Scientist: The target is a GSKIP domain-containing protein from Spathaspora.

Target sequence: MDIDTQVYELTTIHKEYESFFPQCQLKLGNVSVAARSYSDNGELLPASKDNYIYIQTQEGIDLKVSVELRGWYQLGAPKKSYETFEGFMQAVSPSFQVKFGDELSNKLLQVLQQS

Starting minibinder: QRDRRRRIIRMIRRWLRRILLRGDDYTMEKVVKKVEKYNGGGGDDKKKKKTLERRLEELIEELEYYEENL

A model of the two together, with the target as the first chain:
């Protein structure tokens, strides 16, 4: 997955779910090569940090979540990946599953009651 | 406002489709039960013949209709 696509995906999810968590912060440490610096030897300096969303869940779990071609994963545990952000969050945060279902049900009822 | 309601419906439809994509049976059941309770469904046994996925697909189609007629 190229970096611009990763940034787009992370930004989209951050906007969608920012209000679900006590903390939800977009962290962009690796952008296009044109925005990076060069060493004294003329070599391109490595990206300073990963791109991820920092999340603190209602249970108090701290997560650094990122995405690649194979899916969504936690930094430090990249071997387990999930096709969707929601699938990842449900696997690691029981409070997310409850929150998502409640938010969906409440918004659905609001729409139905106003019809 | 009509535009706010349309955006909410689009968000709900997107979330329902993601539930279908990942096969989230727990959330599907929760949503289906809530909608059936709202419509005054007395636990009609004919609903038991449809899968949760089909019931969710029907809900998505209904919301699409609402969005188009706002």
């Amino acid at each position: 997955m190229d970096i611009d696509t990763q940034v787009y995906e992370l930004t989209t999810i951050h906007k969608e779910y920012e209000s679900f968590f006590p903390q939800c912060q977009l962290k962009l440490g690796n952008v296009s090569v044109a925005a990076r610096s060069y060493s004294d030897n003329g070599e391109l300096l490595p990206a300073s940090k990963d791109n991820y969303i920092y999340i603190q869940t209602q249970e108090g779990i701290d997560l650094k979540v990122s995405v690649e071609l194979r899916g969504w994963y936690q930094l430090g545990a990249p071997k387990k990946s999930y096709e969707t952000f929601e699938g990842f969050m449900q696997a690691v945060s029981p409070s997310f599953q409850v929150k998502f279902g409640d938010e969906l049900s409440n918004k659905l009822l609001q729409v139905l009651q106003q019809s | 406002q009509r535009d706010r309601r349309r955006r909410i419906i689009r968000m709900i439809r997107r979330w329902l489709r993601r539930i279908l994509l990942r096969g989230d049976d727990y959330t599907m059941e929760k949503v289906v039960k809530k909608v059936e309770k709202y419509n005054g469904g007395g636990g009609d046994d004919k609903k038991k013949k449809k899968t949760l996925e089909r019931r969710l697909e029907e809900l998505i189609e209904e919301l699409e209709y609402y969005e188009e007629n706002l």

Colleague: Every structure and binding effect we discuss is computed, not measured.

Scientist: What does L16V do, in the binder's first helix?

Colleague: It scores below the starting design. Valine still touches target Leu104, but being shorter than leucine, it probably fills the space less well. Leu16 stays.

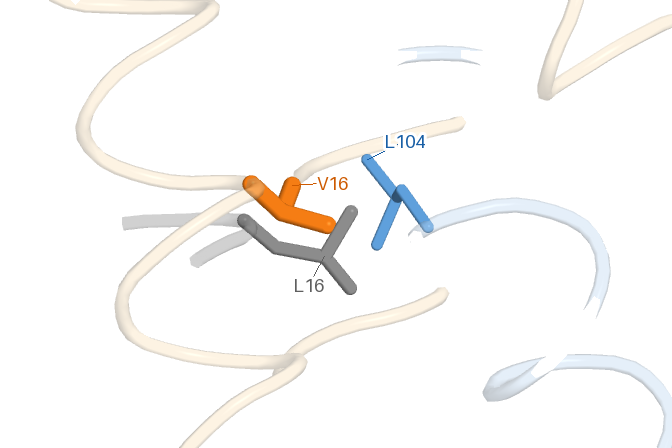
L16V beside target Leu104, with the old side chain gray, the new one orange and target residues blue. Throughout, dashed lines are the polar contacts of just the one model drawn; the text counts only contacts that most of the models share.

Scientist: And L16Y?

Colleague: This mutant scores far below the start, and its placement on the target is uncertain. Tyrosine may be too bulky or polar for the space beside target Leu104. With valine also worse, leucine looks well sized.

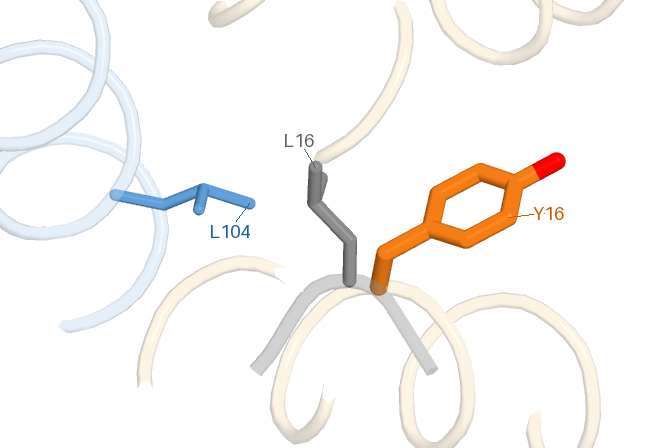
L16Y near target Leu104.

Scientist: What about R5M with R18I, both in the first helix?

Colleague: The modelled interaction gets stronger, and this becomes the parent sequence. Met5 gives up arginine's hydrogen bonds to target Val111 and Gln114 and rests against both instead. Ile18 trades salt bridges with target Glu16 and Glu86 for packing against Thr84 and Glu86, while binder Arg14 switches from Glu16 to Glu86. Nonpolar packing may suit these sites, though neither mutation can be credited alone.

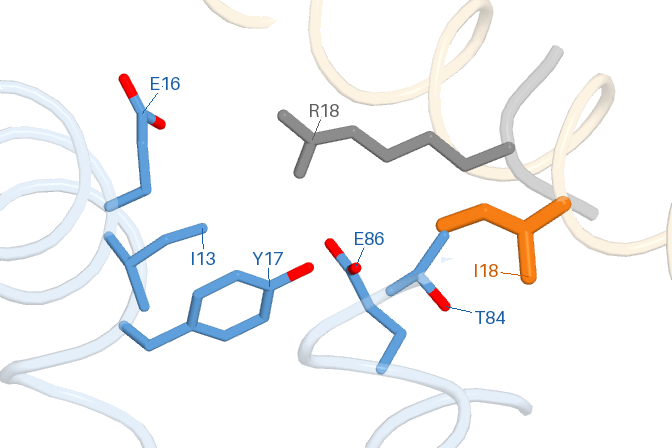
R18I with target Ile13, Glu16, Tyr17, Thr84 and Glu86.

Scientist: Suppose I12V is combined with Y38F, in the second helix.

Colleague: Predicted affinity is about unchanged, so the parent sequence stays. Val12 keeps target Lys107 and Leu108 but loses Val111. Phe38 keeps target Leu112 and Gln113 but loses Leu109 and, lacking a hydroxyl, the hydrogen bond to Leu112's backbone. New contacts elsewhere, including a salt bridge from binder Arg14 to target Glu16, may compensate.

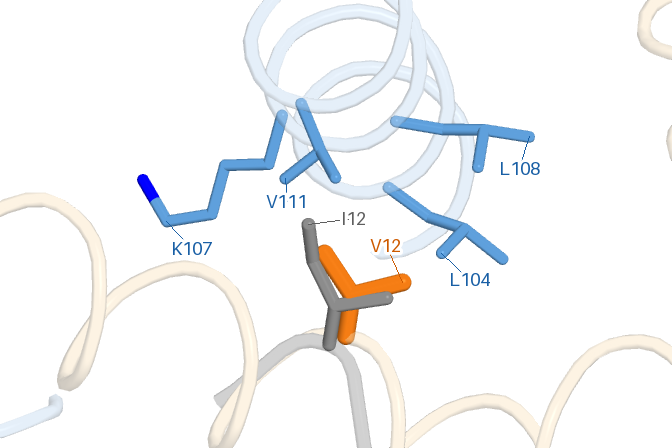
I12V among target Leu104, Lys107, Leu108 and Val111.

Scientist: How about I8Q and I12M?

Colleague: They are expected to reduce affinity sharply. Gln8 loses isoleucine's contact with target Lys107, and Met12 reaches target Leu104 instead of Val111. Binder Met5 also leaves Val111, and binder Val35 leaves target Leu108. Packing along this hydrophobic stretch seems to loosen, though either mutation could be responsible.

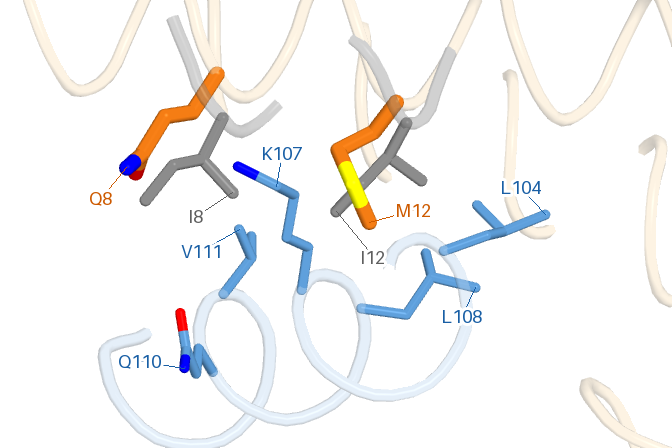
I12M and I8Q near target Leu104, Lys107, Leu108, Gln110 and Val111.

Scientist: What happens with I19P and R22P?

Colleague: The mutant scores far below the parent sequence, with no reliable bound arrangement. Binder Ile19 normally meets target Phe100, while Arg22 only grazes target Gly87 and Gln90. Proline cannot donate a backbone hydrogen bond, so these mutations probably distort the first helix.

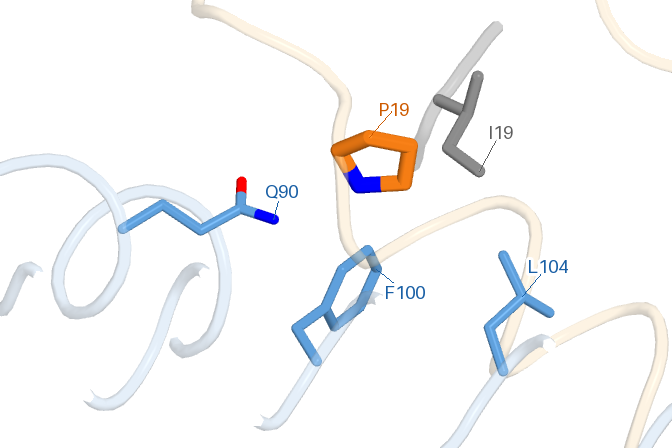
I19P, laid onto the earlier design's pose, with target Gln90, Phe100 and Leu104.

Scientist: And I12W together with Y38Q?

Colleague: The modelled interaction gets much weaker, and the binder has no convincing position. Tryptophan may crowd the site that Ile12 occupies against target Lys107, Leu108 and Val111. Glutamine also removes the ring that lies along target Leu109, Leu112 and Gln113. Either could be the cause.

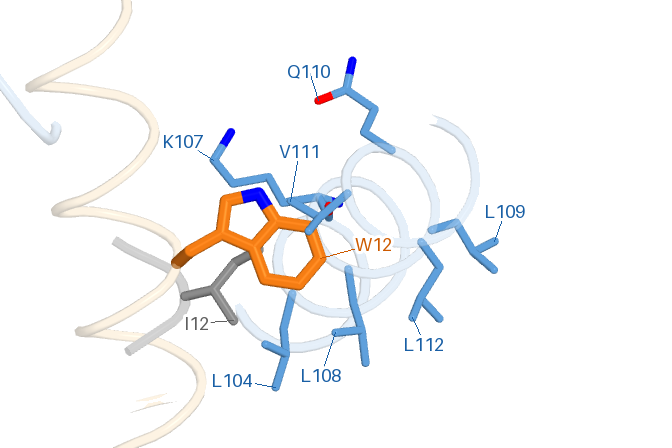
I12W, laid onto the earlier design's pose, with target Leu104 and Lys107 through Leu112.

Scientist: What comes of I19V plus L63E, in the fourth helix?

Colleague: A large reduction in affinity is expected. Val19 still meets target Phe100, while Glu63 loses leucine's faint contact with target Val111. Binder Ile9 and Val35 also lose hydrophobic contacts. A charge near this nonpolar patch may disturb the packing, but the smaller valine could contribute too.

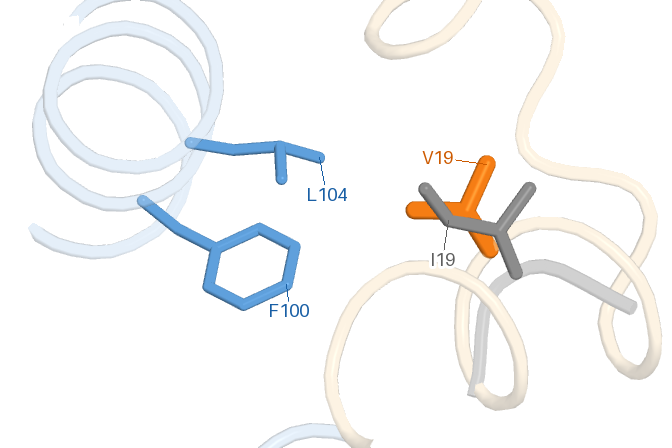
I19V beside target Phe100 and Leu104.

Scientist: What does W15R do, midway along the first helix?

Colleague: It scores above the parent sequence and replaces it. Arginine gives up tryptophan's contacts with target Phe20, Glu103 and Lys107, but keeps Phe100, Leu104 and the hydrogen bond to Tyr17, and adds a salt bridge to Glu16. Binder Arg14 also regains Glu16, and binder Ile12 and Ile19 reach Leu104. A long side chain with a charged tip seems to suit this border between hydrophobic and acidic surfaces.

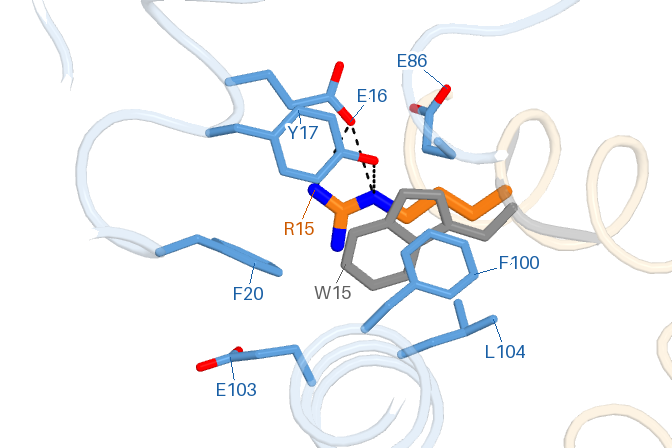
W15R with target Glu16, Tyr17, Phe20, Glu86, Phe100, Glu103 and Leu104.

Scientist: How do I18A and V35A fare?

Colleague: The modelled interaction gets weaker, so both are dropped. Ala18 loses target Glu86, and Ala35, in the second helix, only skims target Leu108 and Leu112. New hydrogen bonds from binder Asp24 to target Gln90 and Gln97 apparently cannot make up for the lost packing.

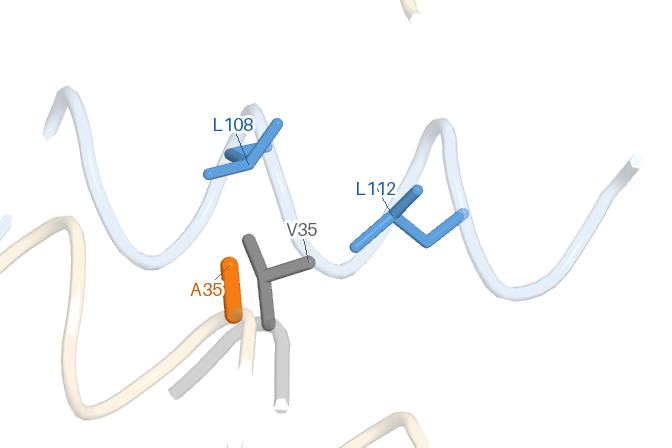
V35A beside target Leu108 and Leu112.

Scientist: And R14M on its own?

Colleague: That mutant scores far below the parent sequence. Binder Arg14 forms salt bridges with target Glu16 and Glu86, whereas uncharged methionine just brushes Glu86. As the only mutation, it is good evidence that this acidic site favors a positive charge.

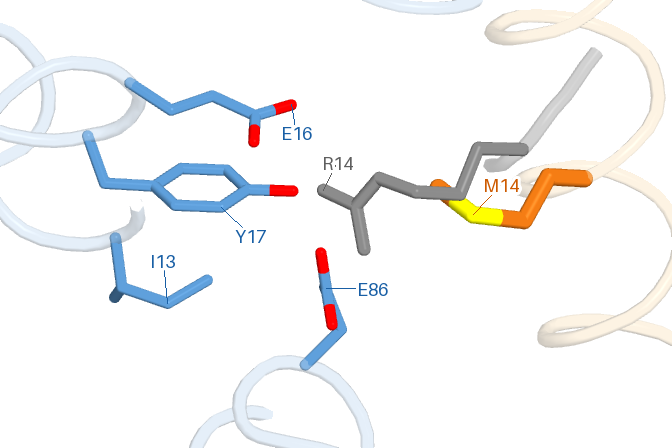
R14M with target Ile13, Glu16, Tyr17 and Glu86.

Scientist: What about L21K with Y66I?

Colleague: Together they are expected to enhance affinity, and both enter the parent sequence. Late in the first helix, Leu21 hardly reaches target Glu83 and Thr84, but lysine lies against Glu83 and forms a salt bridge. In the fourth helix, Ile66 touches target Ser115 as tyrosine does. Binder Asp24 also gains a hydrogen bond to target Gln90. The charge pair is a plausible explanation, though it isn't isolated.

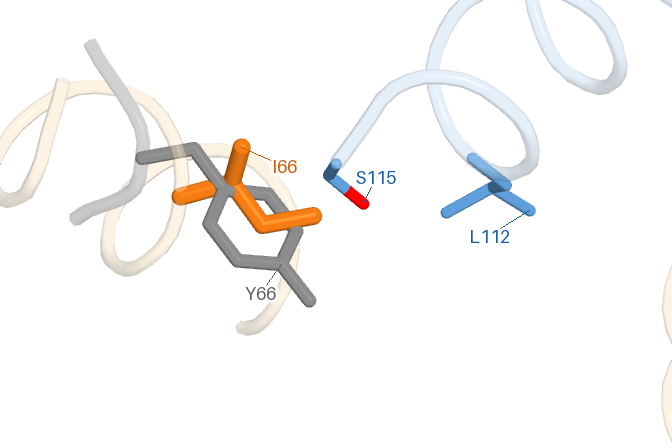
Y66I near target Leu112 and Ser115.

Scientist: What follows from M5E and R15F?

Colleague: The modelled interaction gets far weaker, leaving the binding arrangement in doubt. Phenylalanine cannot make Arg15's salt bridge to target Glu16 or its hydrogen bond to Tyr17. Glutamate puts a negative charge where Met5 meets target Val111 and Gln114. Both could hurt.

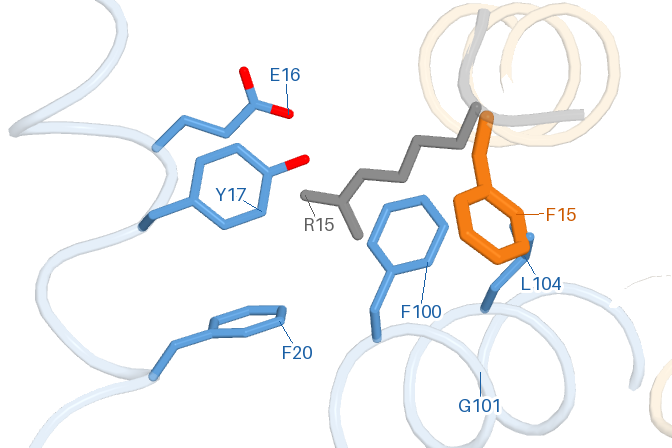
R15F, laid onto the earlier design's pose, with target Glu16, Tyr17, Phe20, Phe100, Gly101 and Leu104.

Scientist: And R14W paired with K34S?

Colleague: The pair scores far below the parent sequence, without a dependable placement. Tryptophan removes the charge facing target Glu16 and Glu86, as R14M does. In the second helix, serine is probably too short to copy Lys34, which lies along target Ser105 and Leu109 and hydrogen-bonds to Asn106.

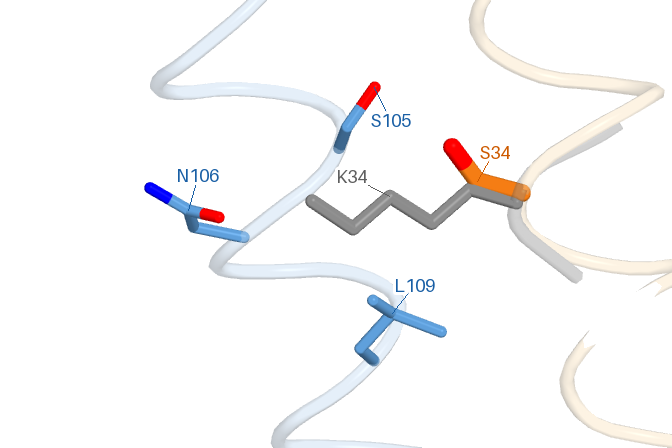
K34S with target Ser105, Asn106 and Leu109.

Scientist: How does R15W with K30G compare?

Colleague: It is expected to reduce affinity greatly. Tryptophan recovers its broad contacts but loses the salt bridge to target Glu16, undoing the earlier gain. Gly30 loses lysine's contact with target Gly101 and its salt bridge to Asp102, and may destabilize the second helix.

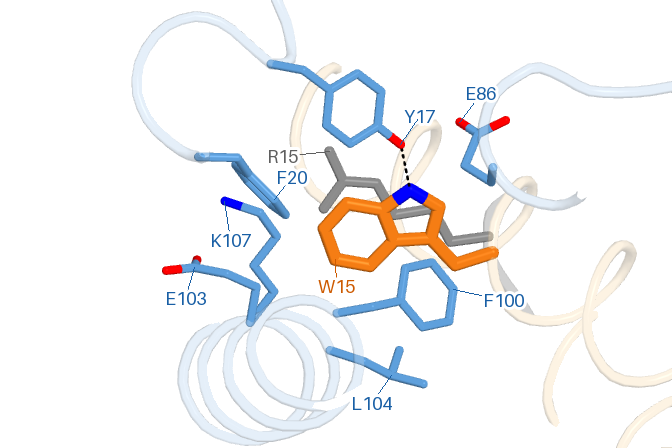
R15W with target Tyr17, Phe20, Glu86, Phe100, Glu103, Leu104 and Lys107.

Scientist: What about K30Q and V35K?

Colleague: The mutant scores about level with the parent sequence, which stays. Gln30 keeps target Gly101 and swaps the Asp102 salt bridge for a hydrogen bond, so charge seems dispensable there. Lys35 loses target Leu108 but still touches Leu112, perhaps through its long carbon chain.

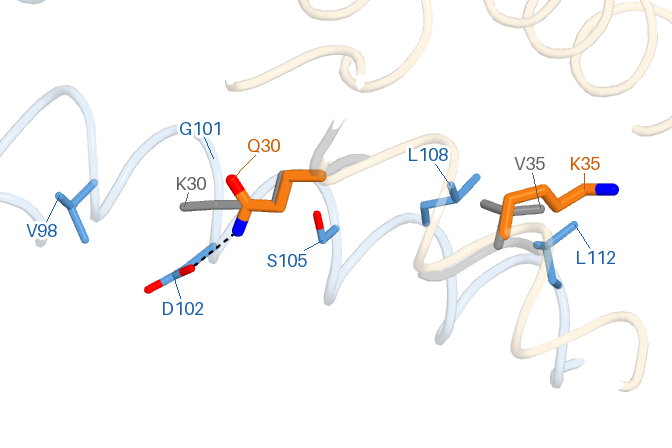
K30Q and V35K with target Val98, Gly101, Asp102, Ser105, Leu108 and Leu112.

Scientist: And I18A combined with L59Q?

Colleague: The modelled interaction gets much weaker. Ala18 loses target Thr84 and Glu86, and binder Lys21 packs less against target Glu83. In the fourth helix, Leu59 rests on target Leu108, while polar glutamine only grazes Leu108 and Leu112. Both sites probably lose useful packing.

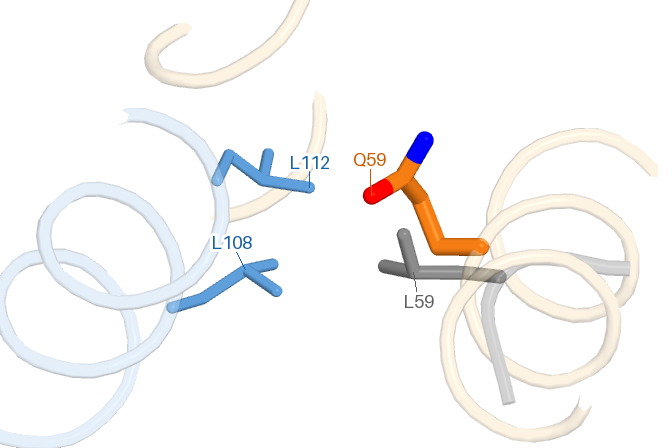
L59Q beside target Leu108 and Leu112.

Scientist: What do R15Y and V31Y do?

Colleague: They score far below the parent sequence. Tyr15 keeps target Phe100 and Leu104 but loses Glu16 and Tyr17. Tyr31, in the second helix, adds backbone hydrogen bonds to target Gly101 and Ser105, yet binder Ile12, Leu16 and Ile18 each lose a contact. The two rings may shift the binder out of its fit.

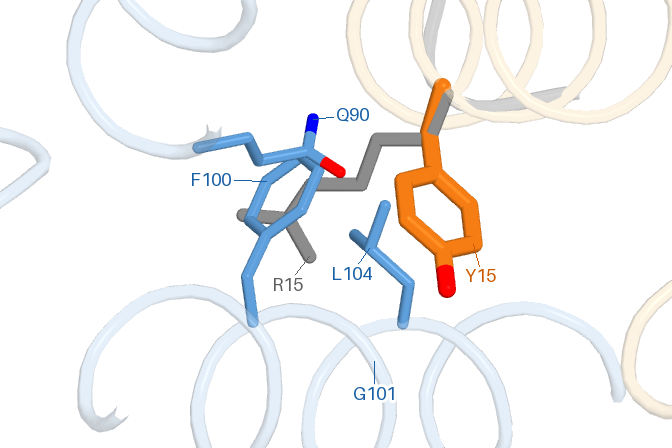
R15Y, with the old binder laid onto the new pose, beside target Gln90, Phe100, Gly101 and Leu104.

Scientist: How about R14I with K34R?

Colleague: Affinity is expected to fall steeply. Arg34 preserves lysine's contacts with target Ser105, Asn106 and Leu109, whereas Ile14 loses both salt bridges to target Glu16 and Glu86. Given R14M, that lost charge is the likelier cause.

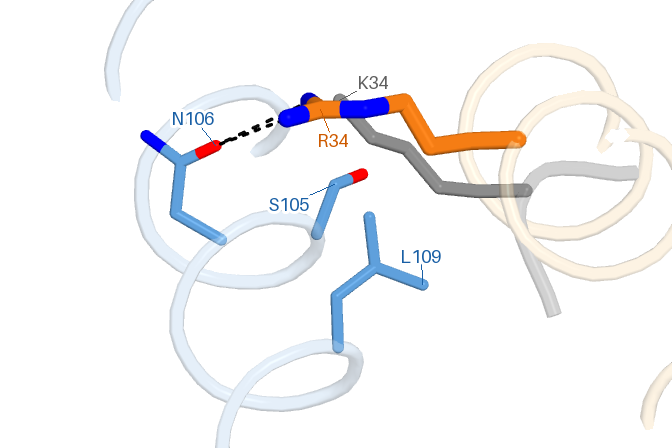
K34R with target Ser105, Asn106 and Leu109.

Scientist: Which design comes out best overall?

Colleague: The one carrying R5M, W15R, R18I, L21K and Y66I. It scores far above the start, with a confidently predicted interface.

Final sequence: QRDRMRRIIRMIRRRLRIILKRGDDYTMEKVVKKVEKYNGGGGDDKKKKKTLERRLEELIEELEYIEENL

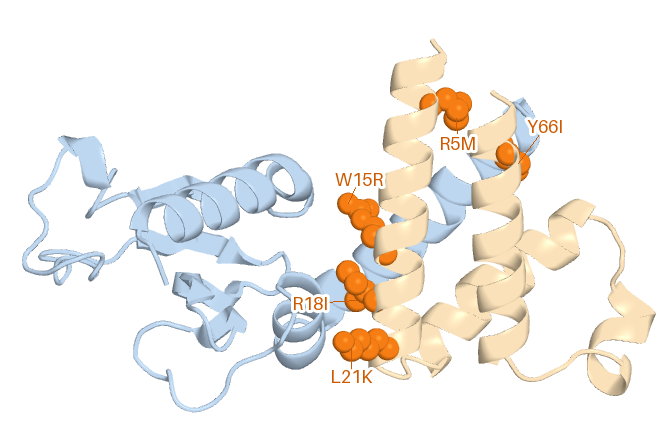
The final complex, target pale blue and binder pale orange, with side chains that differ from the start as orange spheres.

Scientist: So what does this target want from a binder?

Colleague: The predictions favor well-fitted nonpolar side chains along target Phe100, Leu104, Leu108, Val111 and Leu112. The binder supplies Met5, Ile12, Leu16, Ile19, Val31 and Leu59, plus a ring at position 38. Beside that surface, they favor binder Arg14 and Arg15 facing target Glu16, with Arg14 also reaching Glu86. Binder Ile18 against target Thr84 and Glu86, and Lys21 pairing with Glu83, probably help too. Binder positions 30 and 35 appear more flexible.

They disfavor removing Arg14's charge, changing Leu16 to valine or tyrosine, and putting aromatic rings at position 15. On evidence from paired mutations, they also argue against prolines in the first helix, bulky rings at 12 or 31, alanine at 18, and polar side chains at 59 or 63.